# Designing a minibinder against an HTH hxlR-type domain-containing protein

The target is an HTH hxlR-type domain-containing protein.

Target sequence: MRGEPRSGCAINAGVEALGDPWSVIVLRDMMFGDRRYFRELLNGSDEGIASNVLSSRLKALVAGGILTRDDAVRGQRARYSLTEAGIQTLPVLVALGTWGRAHRATTPELTIRQQLMEEGGPSMVAELMDELRAHHLGVPLPPSKGPRASERLQAAYEAVVSEGRHG

Starting binder sequence: MSEEERRRAAELMARFFELVRAAIATDDPKERKRLLLLAGTAYMGAVPADRPFDYYYEEFAAEVDDEDFPNLPAYRRFLDYVIRILNEQ

A model of the two together, with the target as the first chain:
Amino acid sequence: MRGEPRSGCAINAGVEALGDPWSVIVLRDMMFGDRRYFRELLNGSDEGIASNVLSSRLKALVAGGILTRDDAVRGQRARYSLTEAGIQTLPVLVALGTWGRAHRATTPELTIRQQLMEEGGPSMVAELMDELRAHHLGVPLPPSKGPRASERLQAAYEAVVSEGRHG
Amino acid sequence: MSEEERRRAAELMARFFELVRAAIATDDPKERKRLLLLAGTAYMGAVPADRPFDYYYEEFAAEVDDEDFPNLPAYRRFLDYVIRILNEQ
Repeated sequence: MRGEPRSGCAINAGVEALGDPWSVIVLRDMMFGDRRYFRELLNGSDEGIASNVLSSRLKALVAGGILTRDDAVRGQRARYSLTEAGIQTLPVLVALGTWGRAHRATTPELTIRQQLMEEGGPSMVAELMDELRAHHLGVPLPPSKGPRASERLQAAYEAVVSEGRHG
Repeated sequence: MSEEERRRAAELMARFFELVRAAIATDDPKERKRLLLLAGTAYMGAVPADRPFDYYYEEFAAEVDDEDFPNLPAYRRFLDYVIRILNEQ
């Protein structure tokens, strides 16, 4: 982690932690793509992140307390996990996507999950964060009667992708 | 693994070996870095993630932009590892 922050401003603190485009994209891919290993993050990147940039961003996110890297035995690949602070970036990412959807060109298949999170509001985002806490922190998740928020998002994505292929 | 997947993996492994040989042959550290980064992408497309390769490659990739490159331990460890793969061919 860098030494002292540039100022005591809360927005500056967020910018110092999250103000790199690739760091935010990595967090998105971990949360929505369930990518926990370097190769998955690299090969699954819609934006084509380079190996050296990905390694640098992962190192910075760990140093900043947003991710943990479990120390594998020498010769075994490391697994990355979100911390609680990392999981709490989800509402920031949703707000960023709301702005992006309103003010920039996007595609239907990569926008449908954002639209659903906006429609579902804070309760859907909270449900997603609880799923992330279970998956990354081992916090127990109560049983669900129907599909969870993450499953509903994935199904909507797949439906749009299927329509585009047949269209 | 389908026959088509097996053929693609073989093509990627051939590309990996070509890139590693070129990386060994060049005297230019910047070109060697470029070739080794590309070689890693080819390997990771061909070989399952249950091998030590990802460990060495990730460490190398984290340090390639350091001002001390190529005098870094992760670079040496990765280079030694890929040379071993080449020799076991």

All structures and binding outcomes described here are computed predictions rather than measurements.

## 1. A49V

A49V is predicted to be neutral for binding, so the starting design remains the template, the best design so far. In this binder loop, alanine grazes target Arg39 and Arg77, and valine only Arg39. Binder Glu58 gains a salt bridge to target Arg69, without evident benefit.

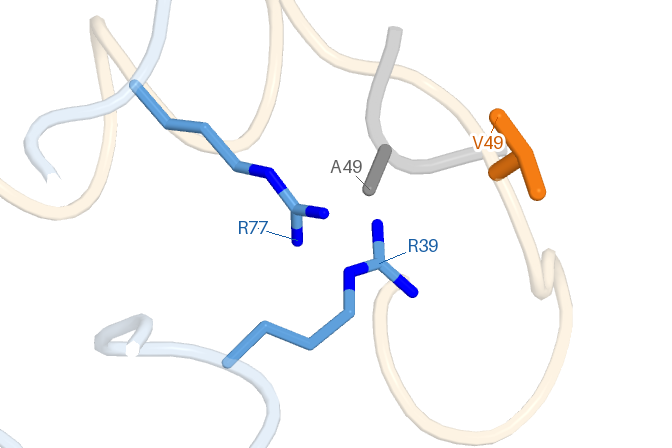
A49V near target Arg39 and Arg77, with the old side chain gray, the new one orange and target residues blue. Throughout, dashed lines are the polar contacts of just the one model drawn; some don't hold up in repeat predictions, and the text doesn't count them.

## 2. Y56N+A61G

As a result of Y56N+A61G, predicted affinity falls sharply. In the template's helix 3, Tyr56 brushes target Arg74 and Ala61 rests against target Ser51. The new design cannot be placed reliably on the target, perhaps because both replacements suit a helix poorly.

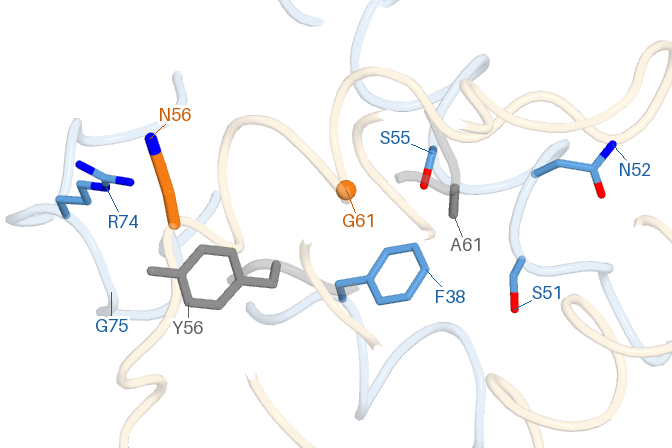
Y56N+A61G overlaid on the template's pose, near target Ser51 and Arg74.

## 3. D54G+R77E

D54G+R77E is modelled as a large regression from the template. Binder Asp54, in helix 3, lies against target Arg39 and forms a salt bridge with it, whereas binder Arg77, in helix 4, only skims target Arg74. No dependable binding mode remains. Losing the bridge is a plausible cause, though the changes are not separated.

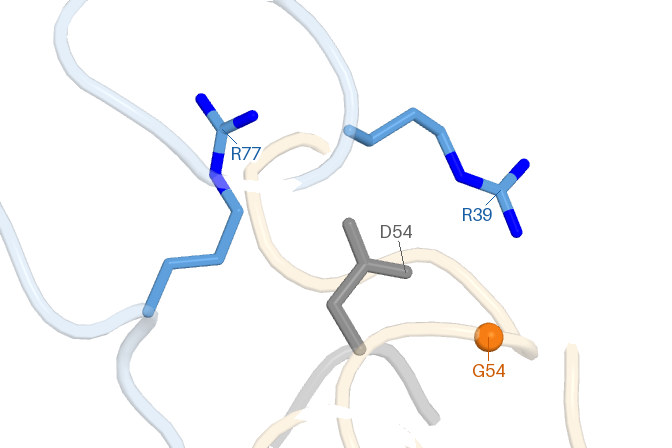
D54G beside target Arg39 and Arg77.

## 4. Y57S+E59Y

Following Y57S+E59Y, computed affinity drops far below the template's. Binder Tyr57 packs against target Phe38 and Ser51 and hydrogen-bonds to the latter, while binder Glu59 pairs with target Arg69. Removing that ring and that charge together may explain why no convincing complex emerges.

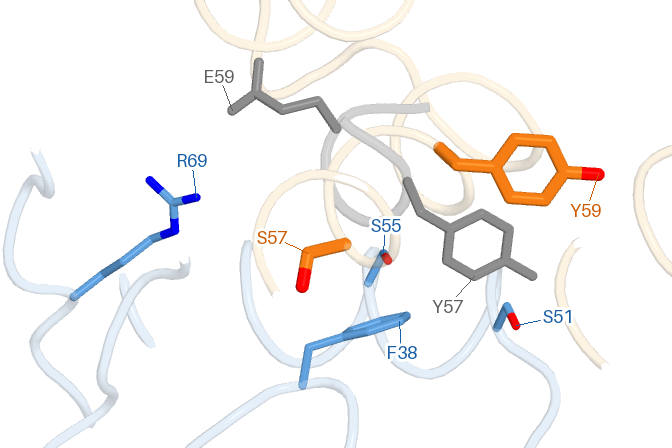
Y57S+E59Y overlaid on the template's pose, with target Phe38, Ser51 and Arg69.

## 5. D54S+R77N

D54S+R77N is likely a major setback for predicted binding, and leaves the binder's placement uncertain. Serine, like glycine, lacks the charge with which binder Asp54 holds target Arg39. Because binder Arg77 hardly reaches the target, suspicion again falls on position 54.

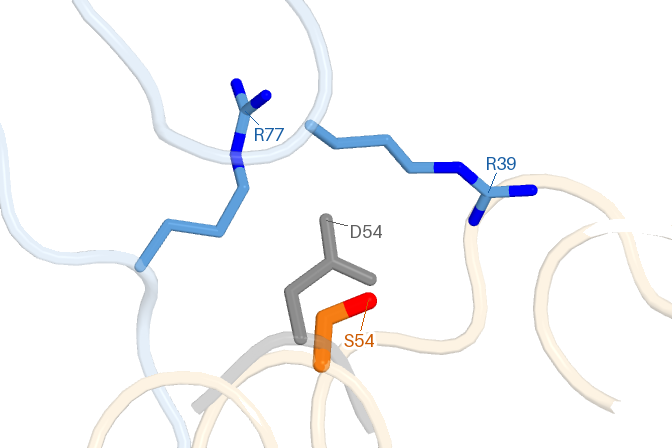
D54S beside target Arg39 and Arg77.

## 6. R51E

R51E is predicted to stabilize binding, and this design becomes the template. Early in helix 3, binder Arg51 merely grazes target Gly75. Glutamate instead settles against target Gln76 and Arg77 and hydrogen-bonds to the latter's backbone, while binder Glu58 gains a salt bridge to target Arg69. An acid probably suits this arginine-rich target loop better than another positive charge.

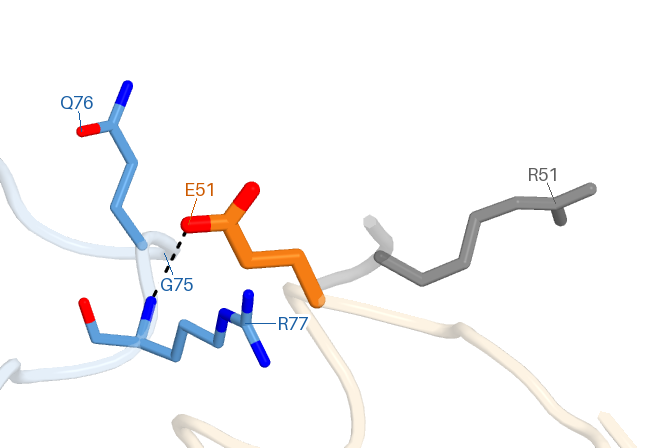
R51E beside target Gly75, Gln76 and Arg77.

## 7. E51V+E59Q

As a result of E51V+E59Q, expected affinity decreases greatly, with no reliable pose. Valine cannot reproduce the hydrogen bond from binder Glu51 to the backbone of target Arg77. Binder Glu59 has no persistent contact in this template, although losing its charge may also matter.

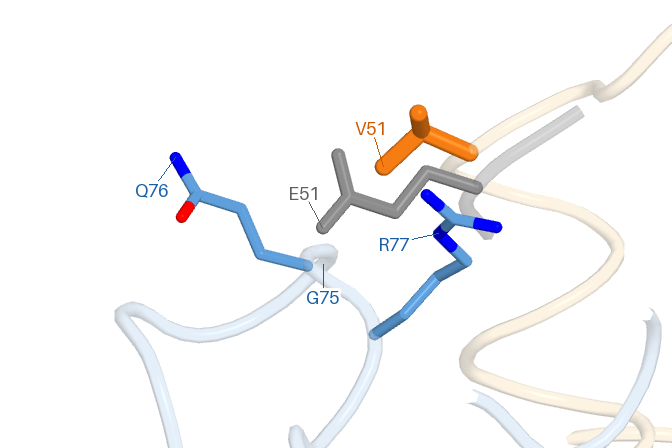
E51V beside target Gly75, Gln76 and Arg77.

## 8. Y43F+P52V

Y43F+P52V is a steep predicted regression, and its docking is unresolved. Binder Tyr43, in helix 2, only brushes target Arg39, as binder Pro52 does target Gly75. Such faint contacts do not explain the loss.

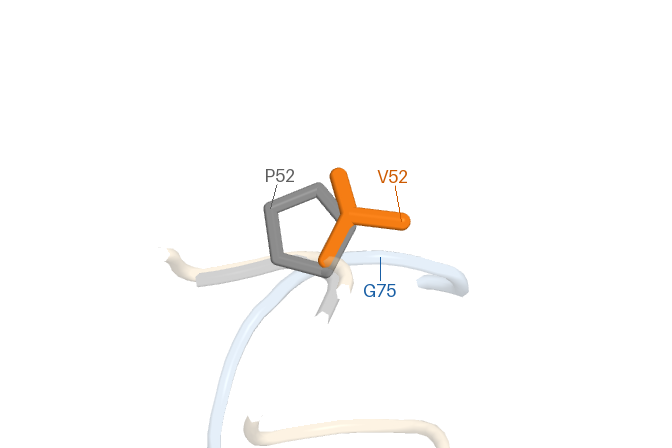
P52V beside target Gly75.

## 9. M44R+A49F

After M44R+A49F, modelled affinity is much lower than the template's. Binder Met44 packs against target Phe38 and Arg39, with backbone hydrogen bonds to Arg39 and Asn43. Arginine keeps the Asn43 bond but otherwise turns to target Leu42, Gly48 and the backbone of Ile49. Binder Phe49 now leans on target Arg39, which may not compensate for the contacts lost at position 44.

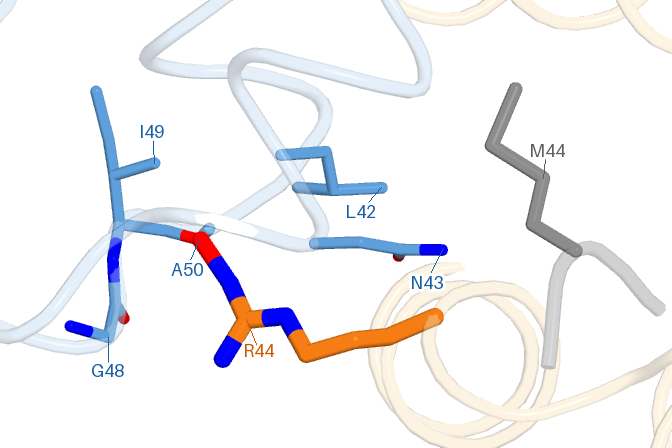
M44R near target Leu42, Asn43, Gly48 and Ile49, with the template overlaid on the new pose.

## 10. E51H+D54K

E51H+D54K is expected to be a severe setback, and yields no trustworthy complex. The binder loses the acids that engage target Arg77 and Arg39, and Lys54 would plausibly repel Arg39.

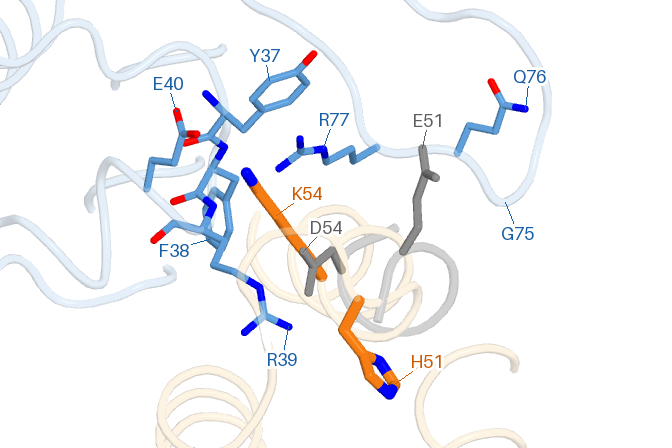
E51H+D54K overlaid on the template's pose, near target Arg39, Gln76 and Arg77.

## 11. D54Q+E59Q

D54Q+E59Q is predicted to be strongly destabilizing for binding, with no well-defined pose. Glutamine can form hydrogen bonds but cannot replace the salt bridge from binder Asp54 to target Arg39. That loss seems the likelier cause, since binder Glu59 lacks a steady partner here.

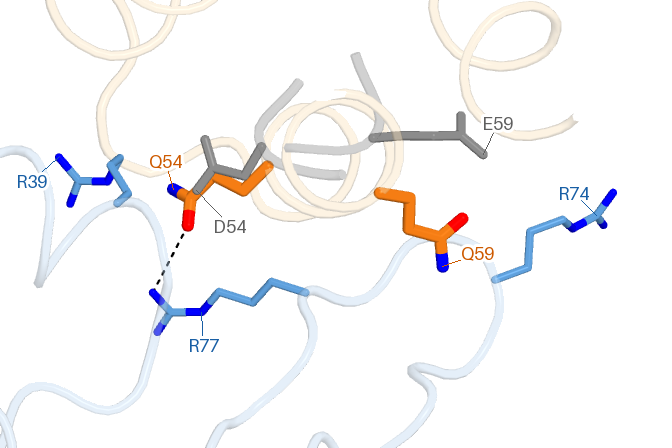
D54Q+E59Q with target Arg39, Arg74 and Arg77.

## 12. Y43Q+P52G

As a result of Y43Q+P52G, computed affinity falls steeply and the binder finds no clear position. Tyr43 and Pro52 make only glancing contact with target Arg39 and Gly75. A second loss at this binder pair suggests that one or both support the fold, with proline perhaps shaping the start of helix 3.

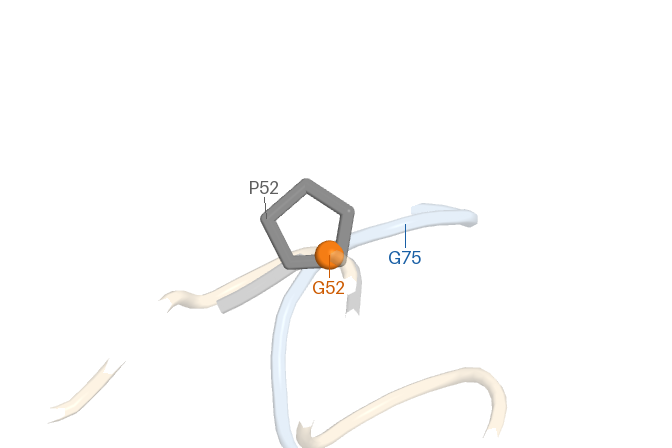
P52G beside target Gly75.

## 13. M44V+Y57F

M44V+Y57F is a predicted improvement on the template, and both changes are carried forward. Binder Val44 gives up target Phe38 but retains its packing on Arg39 and its backbone bonds to Arg39 and Asn43. Binder Phe57 loses the hydrogen bond to target Ser51, yet still lies against Phe38 and Ser51 and now reaches Leu42, as does binder Thr41. Better nonpolar packing around Leu42 may account for the gain.

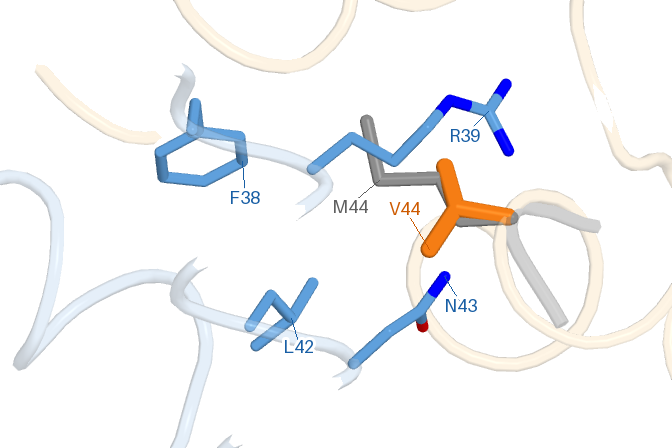
M44V among target Phe38, Arg39, Leu42 and Asn43.

## 14. A49V+R77E

Following A49V+R77E, predicted affinity increases, and this design becomes the template. Binder Val49 packs against target Arg39 and Arg77, while binder Glu77 turns a like-charge approach to target Arg74 into a salt bridge. Binder Pro48 adds a backbone hydrogen bond to target Arg39, and binder Glu51 and Glu59 form salt bridges to target Arg77 and Arg69, respectively.

A49V alone is neutral in design 1, but on a different template, so the credit remains shared. The result also points to D54G as the likely liability in design 3.

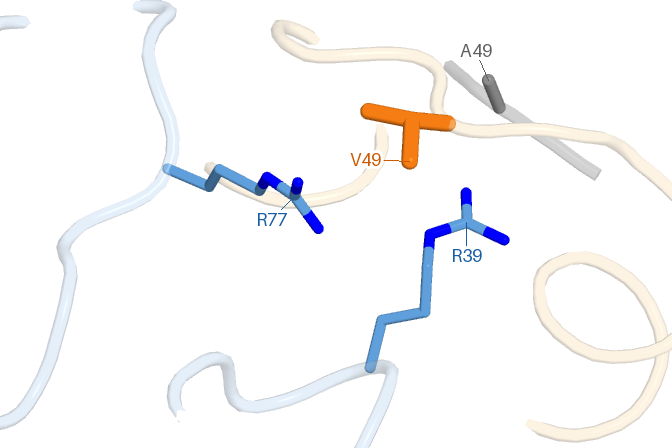
A49V beside target Arg39 and Arg77.

## 15. D50N+E59M

D50N+E59M is likely a wash for predicted binding, and the template stands. Binder loop residue 50 skims target Arg39 as either aspartate or asparagine. Binder Met59 forfeits the salt bridge to target Arg69, which therefore appears dispensable, possibly because binder Glu58 can also engage that arginine.

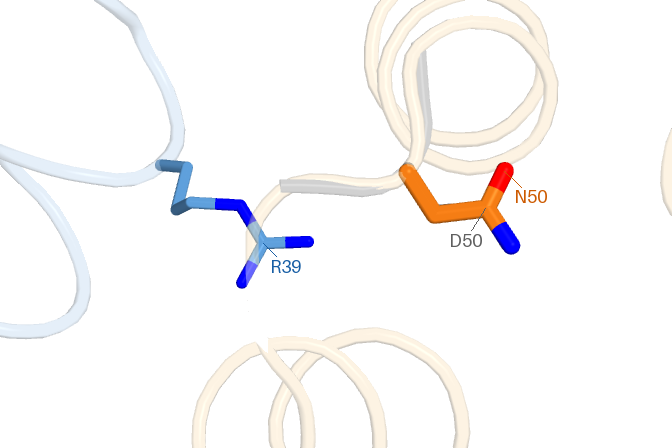
D50N beside target Arg39.

## 16. P29L+V47T

P29L+V47T is computed to stabilize binding, and both changes enter the template. In the binder loop, Thr47 keeps valine's backbone hydrogen bond to target Arg39 and adds one through its hydroxyl. Binder Ala61 gains packing on target Ser51, and binder Asp65 a hydrogen bond to target Asn52. Binder residue 29 has no steady contact before or after, though an effect through helix 2 cannot be excluded.

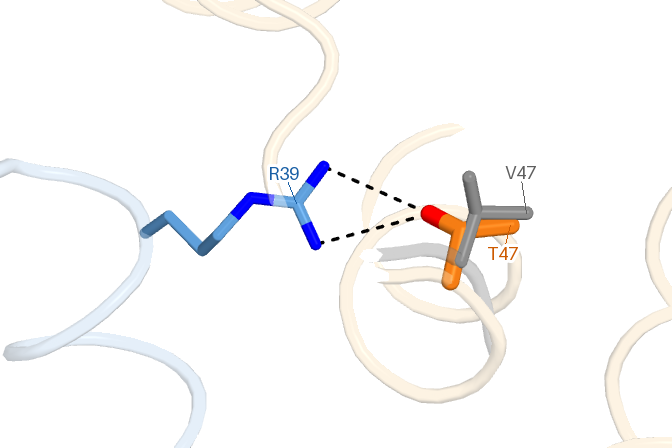
V47T beside target Arg39.

## 17. D54E+Y55F

As a result of D54E+Y55F, predicted affinity decreases sharply and the pose shifts. Binder Glu54 loses hold of target Arg39. Binder Tyr55 lies along target Arg74, Gly75 and Gln76, whereas phenylalanine only grazes Arg39. The salt bridges from binder Glu51, Glu58 and Glu59 also disappear. Both changes are conservative, suggesting that the acid's length, the tyrosine hydroxyl or both matter.

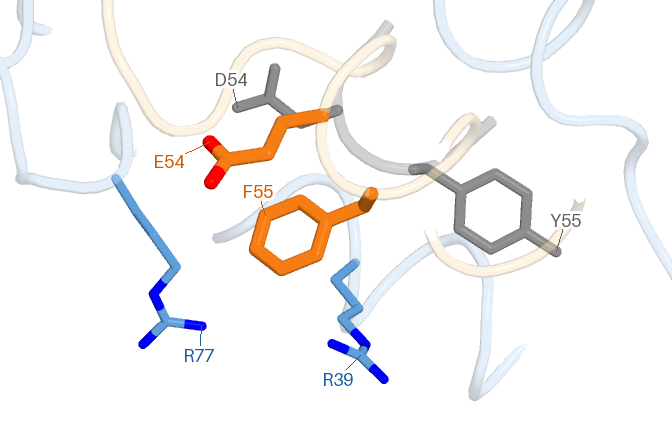
D54E+Y55F near target Arg39 and Arg77, with the template overlaid on the new pose.

## What the predictions favor

Design 16 is the best overall, carrying P29L+M44V+V47T+A49V+R51E+Y57F+R77E. It is predicted to bind far better than the starting design, with a confidently modelled interface.

Final sequence: MSEEERRRAAELMARFFELVRAAIATDDLKERKRLLLLAGTAYVGATPVDEPFDYYFEEFAAEVDDEDFPNLPAYREFLDYVIRILNEQ

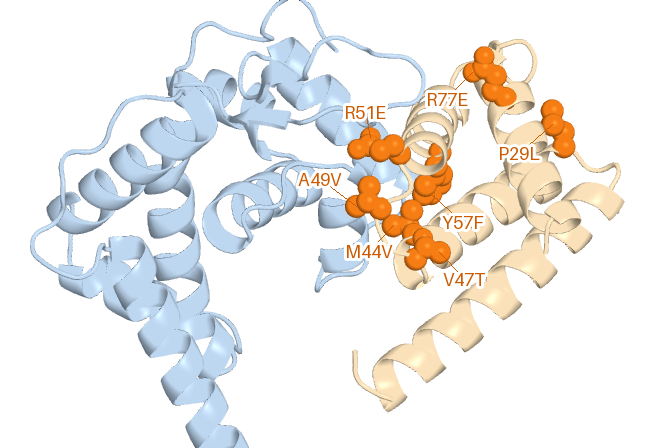
The final complex, with the target pale blue, the binder pale orange and side chains that differ from the start as orange spheres.

The predictions favor acids placed opposite the target's arginines: binder Asp54 at Arg39, Glu51 at Arg77, Glu58 at Arg69 and Glu77 at Arg74. Target Arg39 is the hub, also held by backbone hydrogen bonds from binder residues 44, 47 and 48 and by the Thr47 hydroxyl.

They also favor aromatic rings on helix 3, with Tyr55 along the target's Arg74 to Gln76 loop and Phe57 against target Phe38, Leu42 and Ser51. Compact side chains complete the fit, with valine at binder positions 44 and 49 and alanine at 61. Binder positions 50 and 59 appear more tolerant.

The predictions disfavor arginine at binder position 51, and every design that replaces Asp54 fares far worse, even with glutamate. Large losses also accompany arginine at 44, phenylalanine at 55, serine at 57, glycine at 61 and replacement of Tyr43 and Pro52. Apart from the comparison at position 51, these warnings rest on paired changes, so the blame on any single residue remains an inference.